Side-chain substitutions in an antibody Fv against a GIY-YIG domain-containing protein

The target is a GIY-YIG domain-containing protein: MAFTYMLRCADGTFYTGWTVDINMRLAAHNAGKAARYTRCRLPVELVYYEEFPEQNAARKREAAIKKMSRRQKERLVKSDYEL

The starting Fv is: VH: QVQLVQSGAEVKKPGASVKVSCKASGYTFTKHMIHWVRQAPGQGLEWMGWIYPGNGATNYAQKVQGRVTMTADTSTSTAYMDLRSLRSDDTAVYYCARLGSLGSLDVWGQGTTVTVSS VL: DIVMTQTPLSLSVTPGQPASISCKSSQSLLSKDGITLLYWYLQKPGQPPQLLIYEASNRASGVPDRFSGSGSGTDFTLKISRVEAEDVGIYYCMQVLDPPLTFGQGTKVEIK

Predicted structure:
Amino acid sequence: MAFTYMLRCADGTFYTGWTVDINMRLAAHNAGKAARYTRCRLPVELVYYEEFPEQNAARKREAAIKKMSRRQKERLVKSDYEL
Amino acid sequence: QVQLVQSGAEVKKPGASVKVSCKASGYTFTKHMIHWVRQAPGQGLEWMGWIYPGNGATNYAQKVQGRVTMTADTSTSTAYMDLRSLRSDDTAVYYCARLGSLGSLDVWGQGTTVTVSS
Amino acid sequence: DIVMTQTPLSLSVTPGQPASISCKSSQSLLSKDGITLLYWYLQKPGQPPQLLIYEASNRASGVPDRFSGSGSGTDFTLKISRVEAEDVGIYYCMQVLDPPLTFGQGTKVEIK
């Protein structure tokens, strides 16, 4: 199992990543032990994720989400929240 | 109202240490990073590092790495910056500042003057 | 490190006249989320810095509309349409895209 995820940073910007363990990855971000981007903008909050059986699918989805506009990313977050 | 109140001025000799306090009020202390920024006399602003009081995580500027420790006491809503092995070029006003929801340092303490002289 | 360069470093202005301050970054400050992570501060004499402009062009709460920020990528401008006595101080641009956080050298604004 692998995951593509989005974090909302303290400044309201989004960060997109992939992982095999969301809880451990979120803790690493908030400890300042993950991406350089999130280290400037703690705390971070998990606001979206998608689950995949394979890592390659999660990586492809991560790349696709990183290319999205702010408005498109907001739609992803809203669609998950409304369910 | 959101407020950061810092400890008073300090005069130190080279080789000594200083610990500056920054007491927060008017917001949830554990939900915002605290950054430390210093300003030498007649000079610009220099970032020193941050602490996230929610879990105690820190990140230090390379220039002060190994000489600085930033801590937070959540029971008193107070951040601390401890700078050791002081040199004359550490003479500055030291500010604490909160990272706000707009990604800015939106609230600053009044500053603490640290003078290092022989 | 992202280098922030301000010009001019000093500016002497007749009251009521406009002022313009340039800030250039060594790399683009546009986040992948499409937000420009450039901030302007005013440090009045004897005071800590205070936020004027966030995200290149948005005025912070309580900041008069005579202050405006503009620019994108690496080139940014702060304008004061009519300088008043209370606008005296040192103006700094700051980036928060990548650590370490870095500031311009400052622009001292004085009244003639």

The site centers on target R36 to P43, where a helix runs into a loop. VH M33, W50 and Y52 gather around target L42, while VL meets target Y37 and reaches toward F14, R70 and K73. Numbering is sequential along each chain. All structures, gains, losses and neutral effects described here are computed rather than measured.

In the model, VH Y52I appears to leave the Fv worse at binding. The tyrosine lies against target L42 and P43, and the variant cannot be placed reliably. A short, branched side chain probably cannot replace the ring's broad surface.

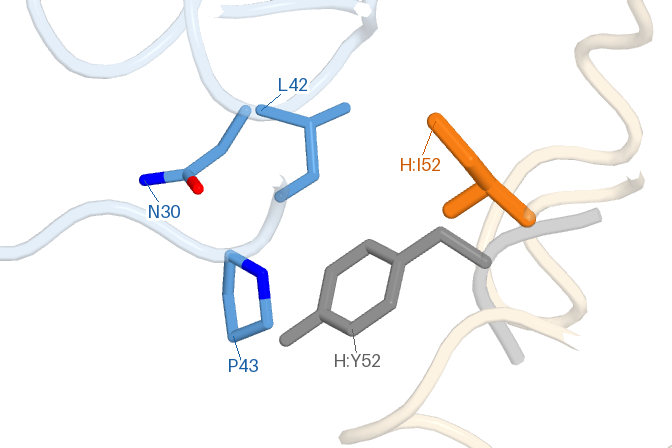
VH Y52I near target N30, L42 and P43, with the old side chain gray, the new one orange and target residues blue. Only one of the repeated predictions is pictured each time, with dashes for its possible hydrogen bonds; some don't hold up in repeat predictions, and the text doesn't count them.

VH K31H should leave predicted affinity about the same. Either side chain only grazes target P43, which suggests that little depends on it. Lysine stays.

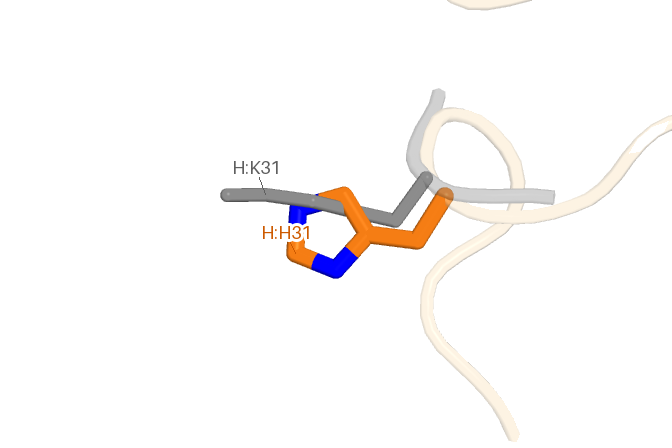
VH K31H, with no target residue close enough to draw.

With VH G100R, predicted binding falls below that of the start. This CDR-H3 glycine just brushes target A10, and the variant has no dependable binding geometry. Arginine may be too bulky, or the loop may need glycine's flexibility.

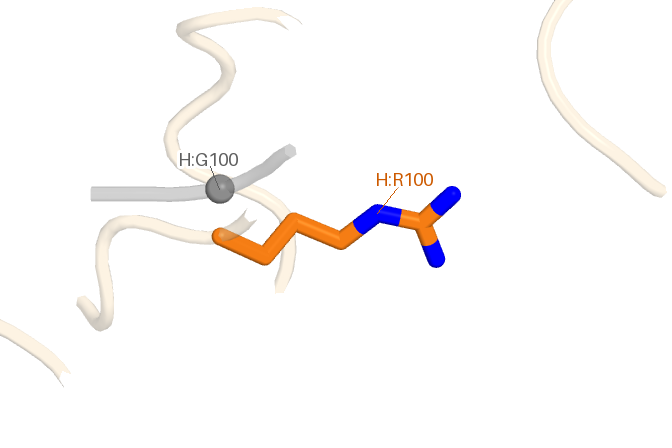
VH G100R, with no target residue within drawing range.

When VH S101D and VL S31Y are modeled together, the complex is destabilized. The VH serine skirts target A10, D11 and G12, while the VL serine rests on target Y37. Aspartate might repel D11, or tyrosine might crowd Y37, but the variant's placement is uncertain and neither substitution is isolated.

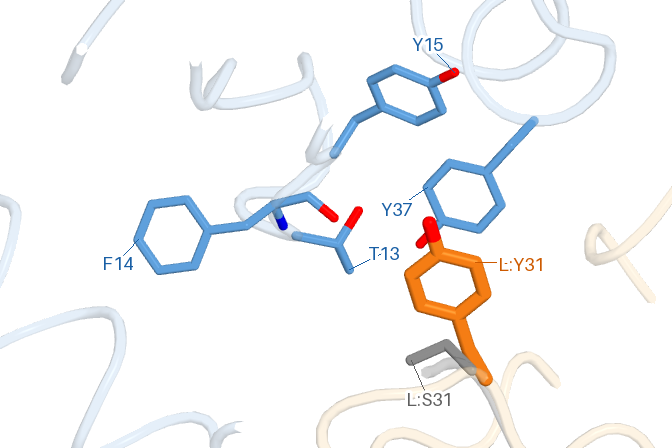
VL S31Y, overlaid on the earlier pose, with target T13, F14, Y15 and Y37.

VL L37M appears to make the modeled Fv a better binder. Leucine sits against target Y37, whereas methionine meets target R41, and VL D33 gains contact with target T13. The flexible, unbranched chain may fit this space more easily. The variant becomes the best design so far.

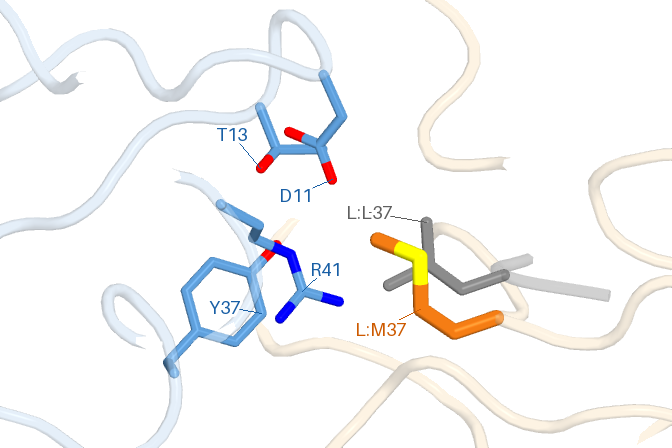
VL L37M among target D11, T13, Y37 and R41.

VH A57G is expected to lower affinity sharply. Alanine's methyl group touches target A31, and without it no convincing complex emerges. Glycine may both remove a snug contact and loosen CDR-H2.

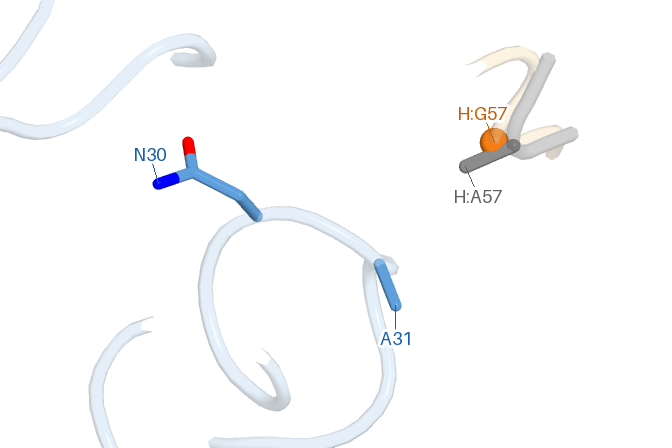
VH A57G, overlaid on the earlier pose, beside target N30 and A31.

Combining VH Y52I with VL D33N puts predicted binding far below the best design so far, with no trustworthy pose. The pair removes the ring covering target L42 and P43 and the charge that forms salt bridges with target R70 and K73. Losing that charge plausibly adds to the cost already seen for Y52I, although D33N is not tested alone.

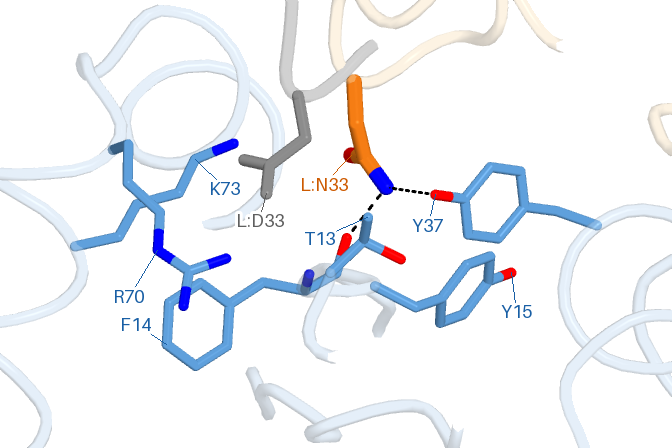
VL D33N with target T13, F14, Y15, Y37, R70 and K73.

When VH W50M is modeled, the complex is about as stable as before. Tryptophan contacts target G32, R39 and L42 and hydrogen-bonds to the R39 backbone, while methionine instead meets target C40. Contacts shift elsewhere too: VL I35 reaches target R70, and VH A57 leaves target A31. Gains may offset losses, and tryptophan is retained.

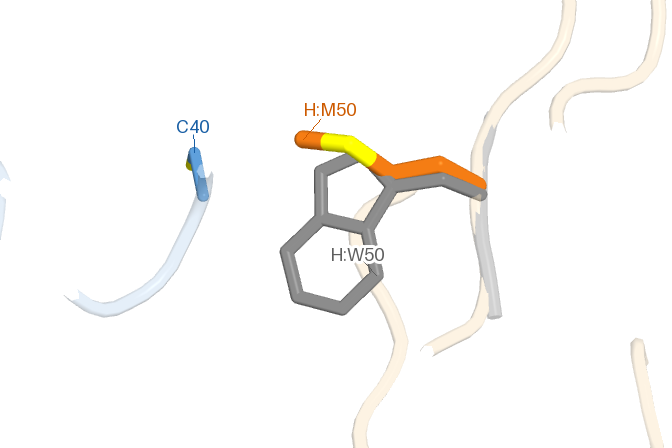
VH W50M beside target C40, with the old binder overlaid on the new pose.

VL D98E appears to improve binding in the model. Both acids lie against target R36 and form a salt bridge with it, but glutamate's extra methylene may ease the geometry. Elsewhere, VH L99 gains contact with target R41 and VL M37 with target Y37, while VL D33 leaves target T13. The substitution is carried forward.

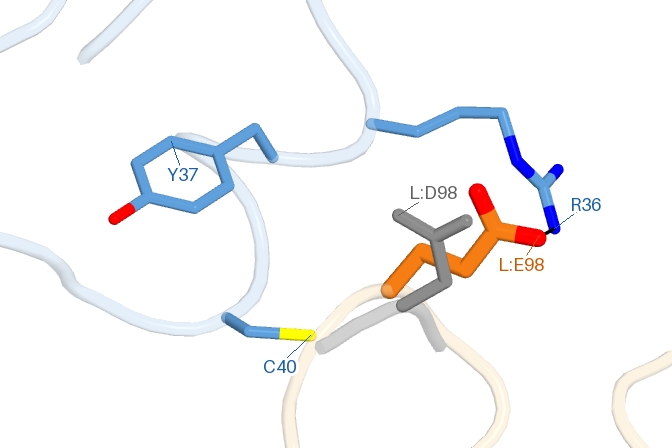
VL D98E with target R36, Y37 and C40.

VL K32D should make little difference to computed affinity. Reversing a charge near target K66 and K73 might seem attractive, but both side chains make only glancing contact, perhaps too little for charge to matter. Lysine is kept.

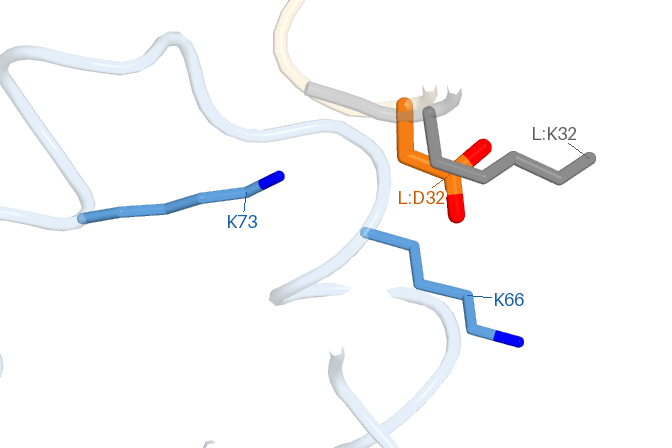
VL K32D near target K66 and K73.

With VH L99D, predicted binding is greatly reduced. Leucine leans on target R41, and the variant cannot be positioned with confidence. Although aspartate can pair with arginine, this spot probably calls for nonpolar contact, and burying a carboxylate is costly.

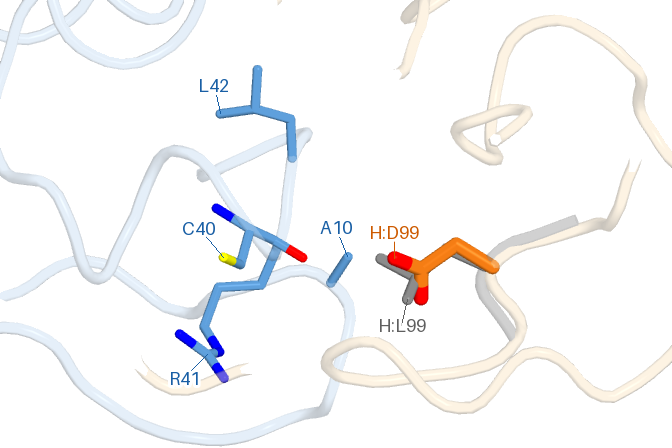
VH L99D, overlaid on the earlier pose, with target A10, C40, R41 and L42.

Modeling VH G103V strongly destabilizes the complex and leaves its arrangement uncertain. Glycine scarcely reaches target D11, so lost contacts do not explain the result. Valine may crowd CDR-H3 or restrict its backbone.

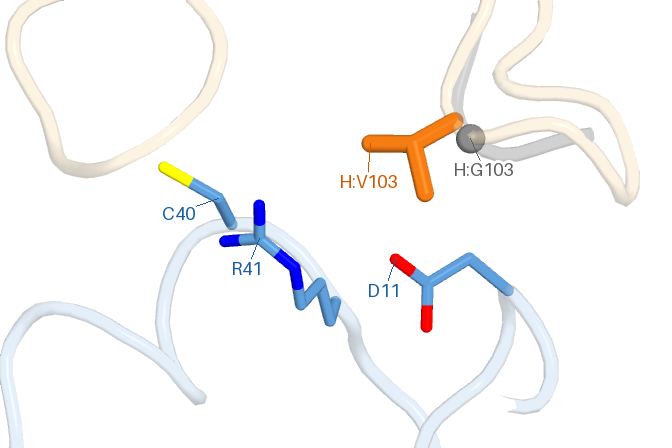
VH G103V near target D11, C40 and R41.

Together, VL S31R and VL V96Q appear to make the modeled Fv a far poorer binder, with no reliable pose. Serine sits against target Y37, and valine's backbone hydrogen-bonds to target R41. Either longer side chain could disturb this fit, and their effects cannot be separated.

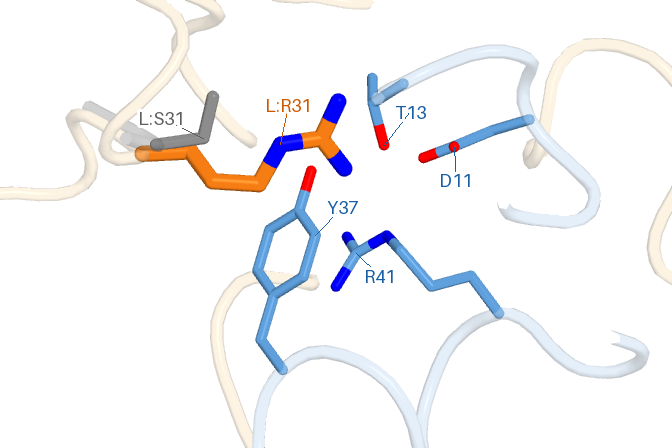
VL S31R, overlaid on the earlier pose, with target D11, T13, Y37 and R41.

VH N55K with VL I35N is expected to raise affinity. Lysine rests against target N30, replacing a hydrogen bond to its backbone, and the new VL asparagine settles onto target T13, which isoleucine only skims. VL D33 moves its hydrogen bond from the backbone of target F14 to that of T16 and loses its salt bridge to target R70. A reseated CDR-L1 may contribute, but neither substitution can be credited alone. Both are kept.

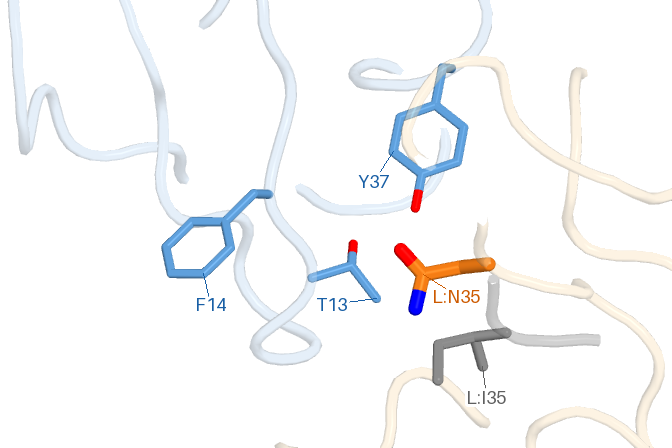
VL I35N with target T13, F14 and Y37.

With VL P99E, predicted binding drops far below the best design so far. Proline contacts target R36, R39 and C40, and its backbone hydrogen-bonds to R36. Glutamate keeps C40 and forms a salt bridge with R39 but loses R36, while VH W50 loses its hydrogen bond to R39. Proline's shaping of CDR-L3 seems to matter more than the added charge pair.

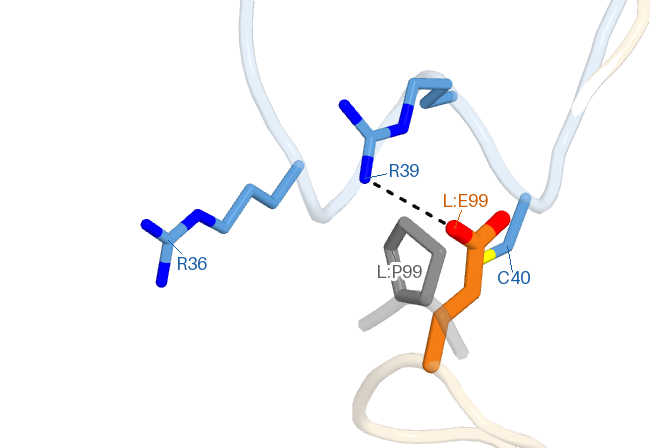
VL P99E with target R36, R39 and C40.

The best design overall carries VH N55K and VL I35N, L37M and D98E. It is predicted to bind far better than the start, with moderate confidence in its interface: VH: QVQLVQSGAEVKKPGASVKVSCKASGYTFTKHMIHWVRQAPGQGLEWMGWIYPGKGATNYAQKVQGRVTMTADTSTSTAYMDLRSLRSDDTAVYYCARLGSLGSLDVWGQGTTVTVSS VL: DIVMTQTPLSLSVTPGQPASISCKSSQSLLSKDGNTMLYWYLQKPGQPPQLLIYEASNRASGVPDRFSGSGSGTDFTLKISRVEAEDVGIYYCMQVLEPPLTFGQGTKVEIK

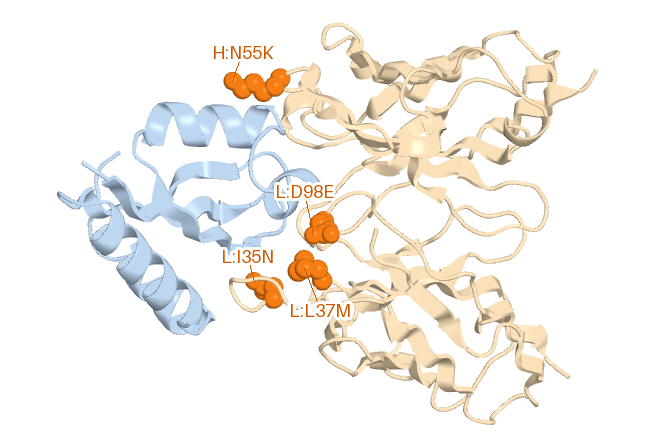
The final complex, with the target pale blue, the binder pale orange and side chains that differ from the start as orange spheres.

Against this target, the predictions favor nonpolar cover for target C40 to P43, supplied by VH M33, Y52 and L99, with tryptophan or methionine at VH 50. They favor flexible methionine at VL 37 near target Y37 and R41, and proline at VL 99. Acids suit positions that pair directly with basic residues: VL E98 with target R36, and probably VL D33 with target K73. VH K55 and VL N35 are favored as a pair.

The predictions also favor keeping alanine at VH 57, glycine at VH 100 and 103, and tentatively a small residue at VL 31. They argue against trading a nonpolar contact or a loop-shaping residue for a charge merely because an opposite charge lies nearby.